Scientist: The target is an Alphaproteobacteria protein containing an insertion element IS150 InsJ-like helix-turn-helix domain: MPIALRTDFDADSCRAAARRSKDGPQARRLLALAAIYEGSSRGEAARIGGVTIQIVRDWVVKFNAQGPDGLMCVAAVPNWRRRDCI

The starting binder is a nanobody, numbered sequentially along its chain rather than by an antibody scheme: EVQLVESGGGVVQPGRSLRLSCAASGFTISKHLMHWVRQAPGKGLEWIGNIGTGGDTDYNPSLKSLVTISRDDSTNTLYLQMNSLRAEDTAIYYCARSSTGAYYEDYLAGIDSWGKGTLVTVSS

Predicted complex (target, then binder):
Amino acid sequence: MPIALRTDFDADSCRAAARRSKDGPQARRLLALAAIYEGSSRGEAARIGGVTIQIVRDWVVKFNAQGPDGLMCVAAVPNWRRRDCI
Amino acid sequence: EVQLVESGGGVVQPGRSLRLSCAASGFTISKHLMHWVRQAPGKGLEWIGNIGTGGDTDYNPSLKSLVTISRDDSTNTLYLQMNSLRAEDTAIYYCARSSTGAYYEDYLAGIDSWGKGTLVTVSS
Repeated sequence: MPIALRTDFDADSCRAAARRSKDGPQARRLLALAAIYEGSSRGEAARIGGVTIQIVRDWVVKFNAQGPDGLMCVAAVPNWRRRDCI
Repeated sequence: EVQLVESGGGVVQPGRSLRLSCAASGFTISKHLMHWVRQAPGKGLEWIGNIGTGGDTDYNPSLKSLVTISRDDSTNTLYLQMNSLRAEDTAIYYCARSSTGAYYEDYLAGIDSWGKGTLVTVSS
């Protein structure tokens, strides 16, 4: 089943959020999601994010739940494991 | 009405190359994730590869060295170039479309429009 991205964002708003971000990993993750919004392959999104396609999937899920804040490397949820920062 | 019409199939000798075309109507192919899929006789569907809206391509690793996907946005046409054809490449080849704005875990499950297919037979 495809995982639809939330419709209150689009590629341009993800890029705008990336430009505003002071968290480098968050910005990169938002650019990867912008690629998915625009119709890039999952492999291209993974290349932009510097990660595997499975990790991109996890970003899609977090973004749908929490928007850009779900993609922050730090302080989004206390005591989360280090891999949440990739 | 969304339509995908493949052409260029036929009988071809082993070792030769062949380019398939897919004429799209009712939508703009540069605004969708477009796929090629094939089905050999008695086999299941095999995803060949896709091309994204920005021209980015991804391929089935087992076919990556043998195929190239491209498109011509001015003619709304998708292409599949196949090289060094072998008997096992005999199949019906389909052009297919997915929507943008989603993450696809399985590209075959995410296809929303299919062409009717064009038969390629690799035979001496």

Where do they meet?

Colleague: All structures and binding outcomes here are computed predictions, not measurements. The nanobody's CDR2 loop lies along target residues E38 to E44, a loop and its flanking helix ends. CDR3 pairs with the target's backbone at I3 and L5, and reaches a helical surface that includes R42, V56, R57 and V60.

Scientist: With the start as the running best, what does G52→S do in CDR2?

Colleague: The predicted effect is negative. Glycine only grazes target G39, whereas serine rests against target S40. Meanwhile binder T53 loses its backbone hydrogen bond with target G39, and binder D56 loses contact with target S40 and the S41 backbone. Even a small side chain seems to displace its neighbours.

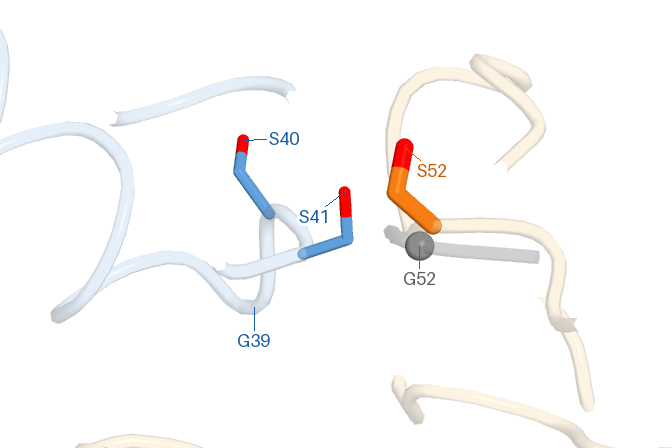
G52→S beside target G39, S40 and S41, with the old side chain in gray, the new in orange and target residues in blue. Dashes in these pictures mark polar contacts in a single prediction; the text goes by what most predictions agree on, which may be fewer bonds.

Scientist: What about Y103→R with Y104→W, in CDR3?

Colleague: A large predicted loss. Binder Y103 nestles among target I3, R42, V56, R57 and V60 and hydrogen-bonds to the backbones of I3 and I53, while binder Y104 lies against target P2. The variant cannot be placed reliably. Arginine plausibly suits a hydrophobic patch flanked by arginines poorly, but the bulkier tryptophan may contribute too.

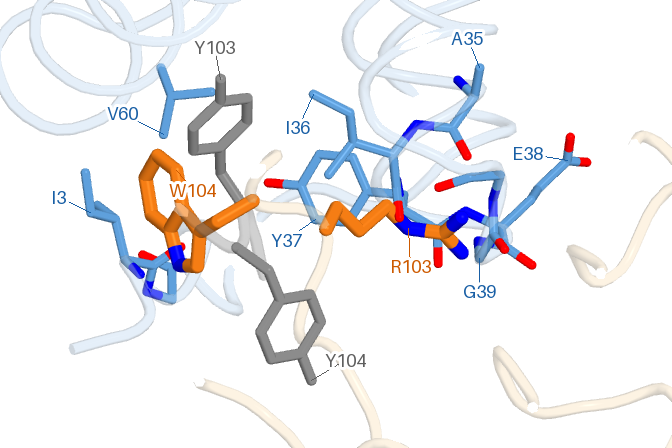
Y103→R and Y104→W laid onto the earlier design's pose, with target residues including I3, I36 and V60.

Scientist: And L33→Y in CDR1 with D106→Y in CDR3?

Colleague: The predicted effect is strongly negative. Both original residues sit at the margin, the leucine brushing target G39 and S41, the aspartate target R42. No dependable binding arrangement emerges with the tyrosines. There may be too little room for one ring or both.

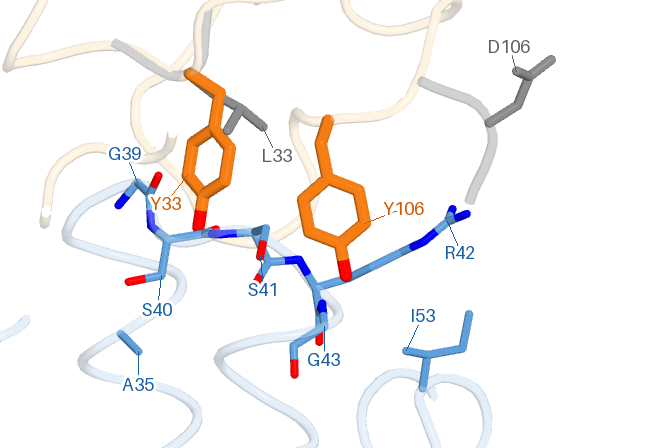
L33→Y and D106→Y laid onto the earlier design's pose, near target G39, S41 and R42.

Scientist: How does E105→D fare in CDR3?

Colleague: It gives a predicted loss. The shorter aspartate keeps the salt bridge to target R57 and adds contacts with target P2 and I3, but its backbone no longer hydrogen-bonds to target R42. Although binder Y107 gains a bond to that arginine, binder D56 and T100 lose packing, suggesting that the loops shift unfavorably in this setting.

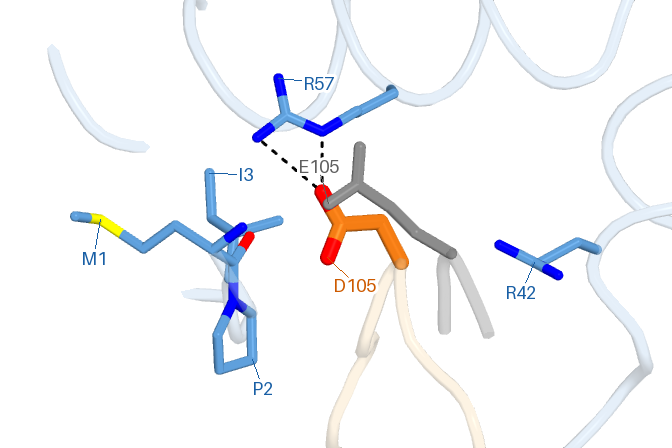
E105→D with target P2, I3, R42 and R57.

Scientist: What happens with D58→H in CDR2?

Colleague: The predicted loss is large. Aspartate hydrogen-bonds to target S41 and the backbone of G43, while the histidine variant has no trustworthy pose. A small carboxylate suits the exposed backbone NH groups at the start of a helix, and a ring probably cannot reproduce that fit.

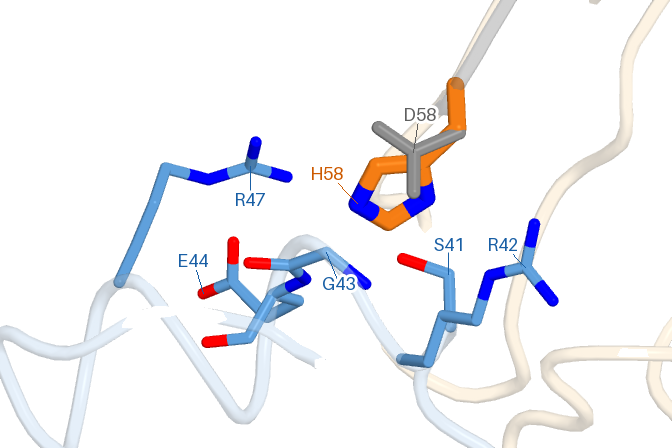
D58→H laid onto the earlier design's pose, near target S41, G43 and R47.

Scientist: Suppose D56→E is combined with E105→D?

Colleague: That has a negative predicted effect. Binder D56 hydrogen-bonds to both the side chain and backbone of target S41, and binder E105 pairs with target R57. The new contacts are too uncertain to describe. A longer glutamate might overshoot the serine, but E105→D already loses alone, so the effect of D56→E is unresolved.

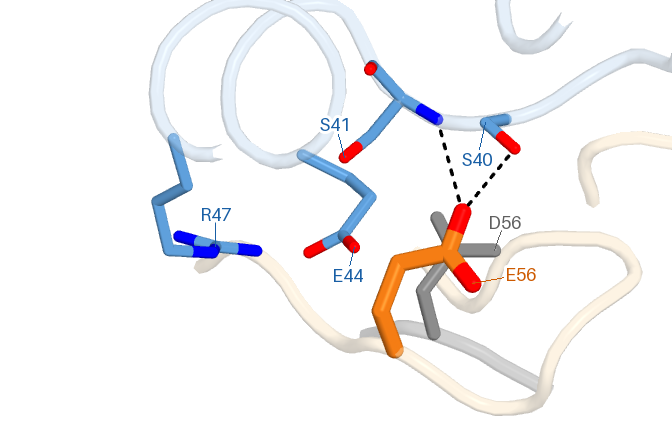
D56→E with target S40, S41, E44 and R47.

Scientist: What does A102→Y do in CDR3?

Colleague: It brings a predicted gain and becomes the running best. Alanine only skims the target's N-terminal stretch and I36, whereas tyrosine lies against target P2, I3 and A4. The broad ring probably covers nonpolar surface that a methyl group cannot reach.

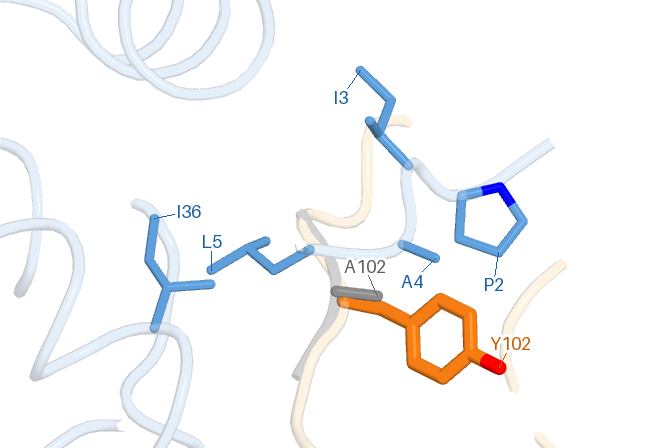
A102→Y with target P2, I3, A4, L5 and I36.

Scientist: And S99→P, in the same loop?

Colleague: The predicted effect is positive, so P99 joins Y102 in the running best. Neither serine nor proline touches the target consistently, so contacts don't explain it. Proline restricts the backbone and may help hold CDR3 in its binding shape.

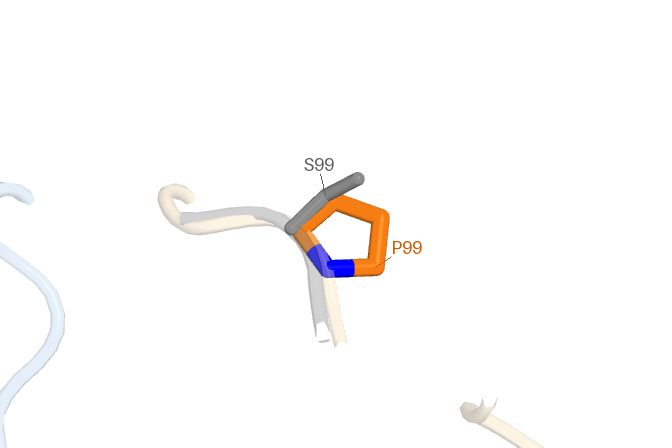
S99→P, with no target residue close enough to be drawn.

Scientist: How about G101→V?

Colleague: A large predicted loss. Valine keeps the backbone hydrogen bond with target L5 and adds contact with target Y37, while binder L33 now meets target S41. Those additions don't account for the result. Perhaps the loop needs a backbone shape that is easy for glycine and strained for branched valine.

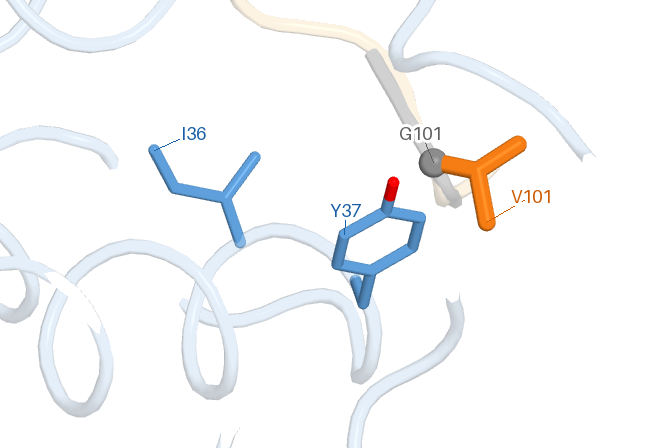
G101→V beside target I36 and Y37.

Scientist: What comes of D58→L together with E105→L?

Colleague: The predicted effect is sharply negative. In the running best, binder D58 has a salt bridge to target R47 besides its hydrogen bonds, and binder E105 has one to target R57. The variant's placement is uncertain, but leucine side chains can make neither kind of interaction. That is a likely cause, though the two mutations' shares are unknown.

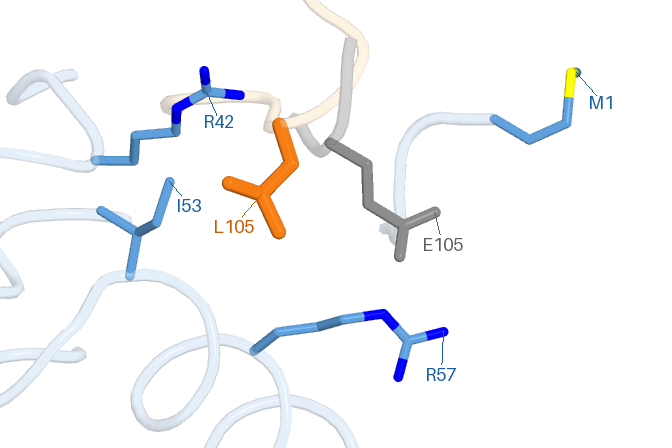
E105→L laid onto the earlier design's pose, near target R42, I53 and R57.

Scientist: And T100→N with Y107→E, both in CDR3?

Colleague: Together they give a predicted loss. Asparagine contacts target E38 and G39 as threonine does. Glutamate forms a salt bridge with target R42, replacing tyrosine's packing and its hydrogen bond to that residue's backbone. Despite some new packing elsewhere, binder D56 and D58 lose contacts around target S40 and S41, and D56 sits near the like-charged target E44. The salt bridge apparently doesn't compensate.

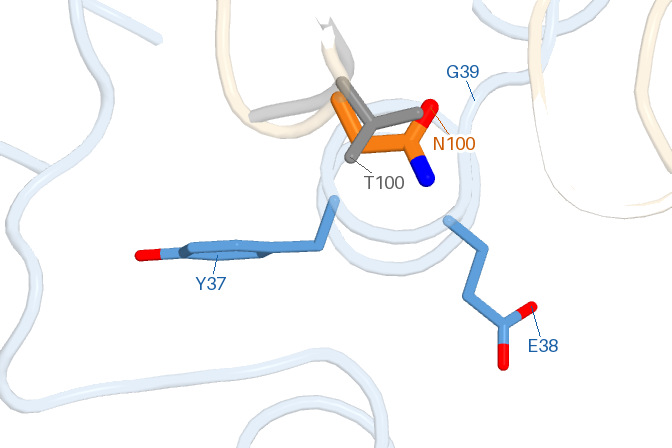
T100→N with target Y37, E38 and G39.

Scientist: What about D58→T?

Colleague: The predicted loss is large. Threonine is small and polar, yet it hardly reaches target S41, and the hydrogen bonds to target S41 and G43 disappear along with the R47 salt bridge. Polarity alone seems insufficient without aspartate's shape and charge.

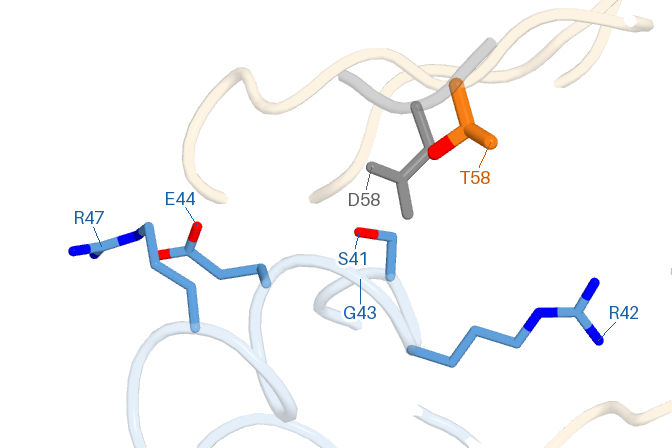
D58→T with target S41, G43 and R47.

Scientist: How does N50→S in CDR2 do alongside E105→D?

Colleague: The pair yields a predicted gain, and both enter the running best. Asparagine grazes target S41, while serine makes no lasting contact. This time binder D105 keeps both the salt bridge to target R57 and the backbone hydrogen bond to target R42. The contacts offer no clear explanation. E105→D loses on its own in the starting design, but P99 and Y102 are now present too, so neither mutation can take sole credit.

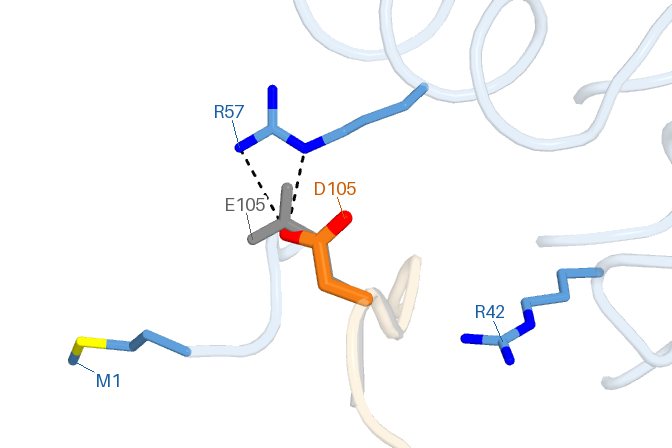
E105→D with target M1, R42 and R57.

Scientist: What does Y107→H do?

Colleague: Its predicted effect is strongly negative. Histidine still leans on target R42 but lacks tyrosine's hydrogen bond to that residue's backbone, and binder T53 loses its backbone bond with target G39. The shorter ring probably cannot pack and reach the backbone at once.

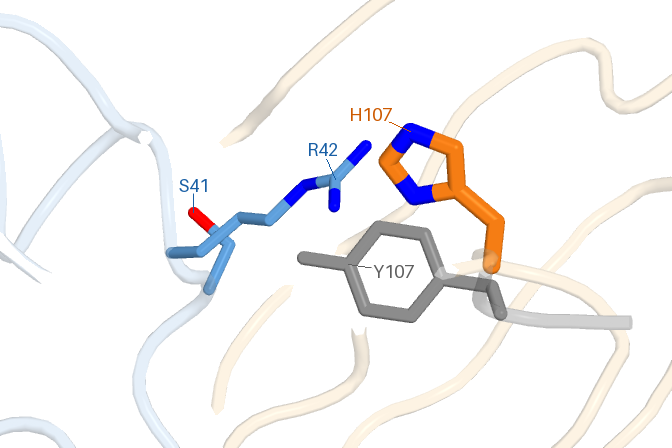
Y107→H beside target S41 and R42.

Scientist: And T100→Y?

Colleague: A large predicted loss. Threonine sits against target E38 and G39, whereas tyrosine makes only glancing contact with these and Y37, although binder Y103 picks up target I36. The ring may be too bulky to settle against this turn.

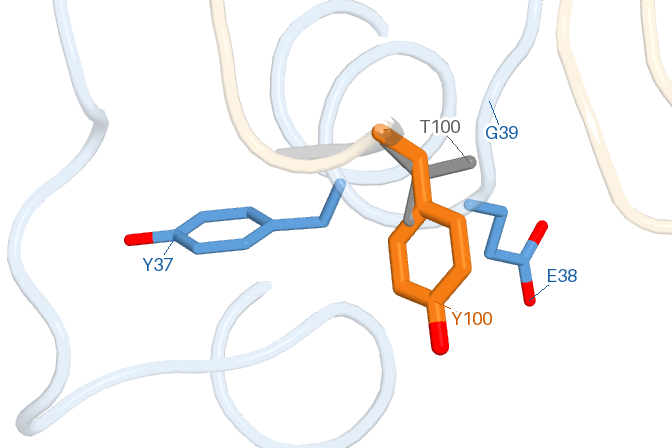
T100→Y with target Y37, E38 and G39.

Scientist: What about T100→P at the same position?

Colleague: The predicted effect is about neutral, and threonine stays. Proline also has only light contact, along target I36 to G39, but binder G101 gains a backbone hydrogen bond with target I36. That bond may offset the lost packing.

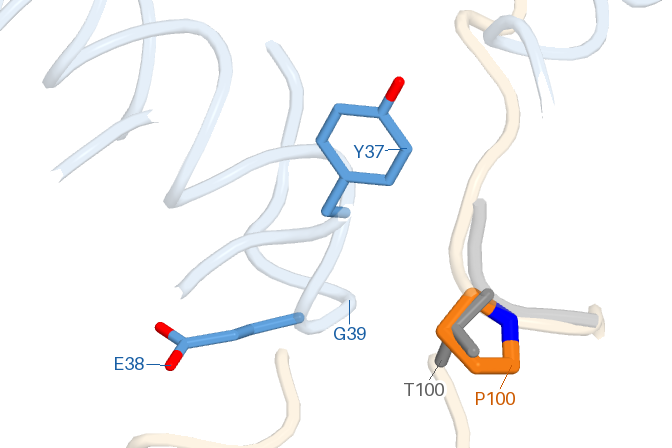
T100→P with target Y37, E38 and G39.

Scientist: How does Y102→F compare?

Colleague: The prediction is essentially unchanged, so the running best keeps tyrosine. Phenylalanine covers target P2, I3 and A4 just as tyrosine does. This suggests that the ring supplies the benefit and the hydroxyl is dispensable.

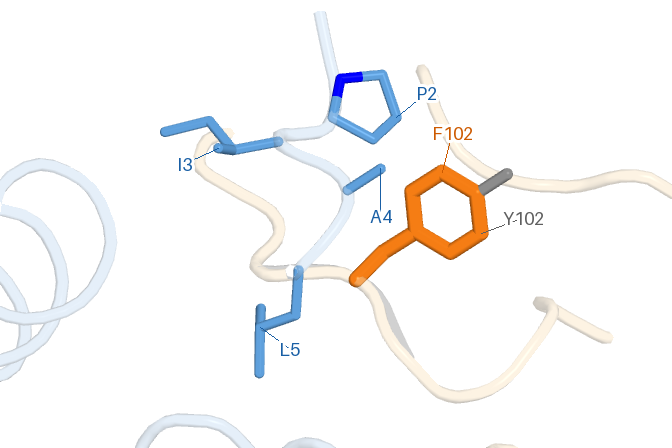
Y102→F with target P2, I3, A4 and L5.

Scientist: And D58→Y combined with Y107→E?

Colleague: They produce a large predicted loss. Binder Y58 touches target S41 and G43 but lacks aspartate's hydrogen bond to the G43 backbone. Binder E107 again trades tyrosine's contacts for a salt bridge with target R42, and binder Y102 loses target P2. Either mutation could be responsible, since each removes a hydrogen bond to the target's backbone.

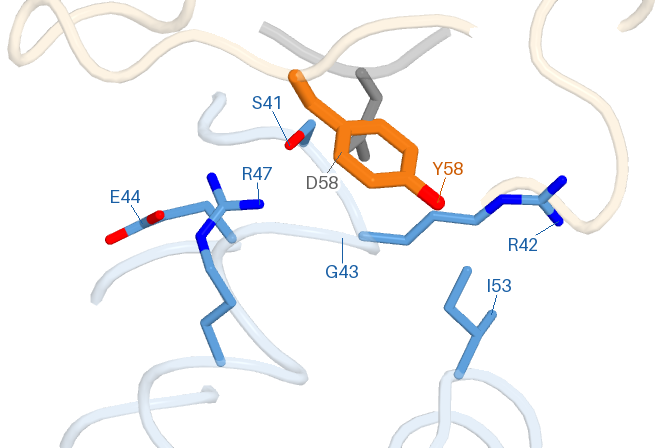
D58→Y with target S41, R42, G43 and R47.

Scientist: Which design is best overall?

Colleague: The one carrying N50→S, S99→P, A102→Y and E105→D. It shows a large predicted gain over the start, and its interface is modelled with confidence: EVQLVESGGGVVQPGRSLRLSCAASGFTISKHLMHWVRQAPGKGLEWIGSIGTGGDTDYNPSLKSLVTISRDDSTNTLYLQMNSLRAEDTAIYYCARSPTGYYYDDYLAGIDSWGKGTLVTVSS

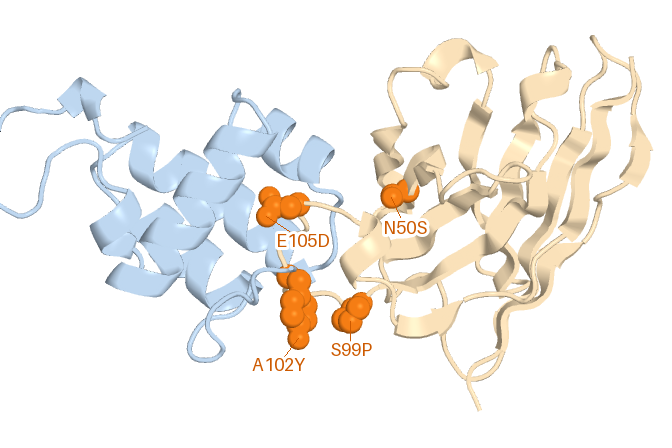
The whole final complex, with the target pale blue, the binder pale orange and side chains that differ from the start as orange spheres.

Scientist: So what does this target want from a binder?

Colleague: In CDR3, the predictions favor an aromatic ring at 102 over target P2 to A4, and tyrosine at 107 to pack against target R42 and bond to its backbone. They favor retaining Y103 and Y104, with Y103 in the patch around target I3, V56 and V60. An acid at 105 pairs with target R57, its preferred length apparently depending on the surrounding sequence. Proline at 99, compact threonine or proline at 100, and glycine at 101 complete the loop.

In CDR2, they favor glycine at 52, the bonds from T53 to the backbone of target E38 and G39, and aspartates at 56 and especially 58, around target S41 and G43. They disfavor added bulk at 52 or 101, a large ring at 100, and giving up hydrogen bonds to the target's backbone in exchange for extra packing or a new salt bridge.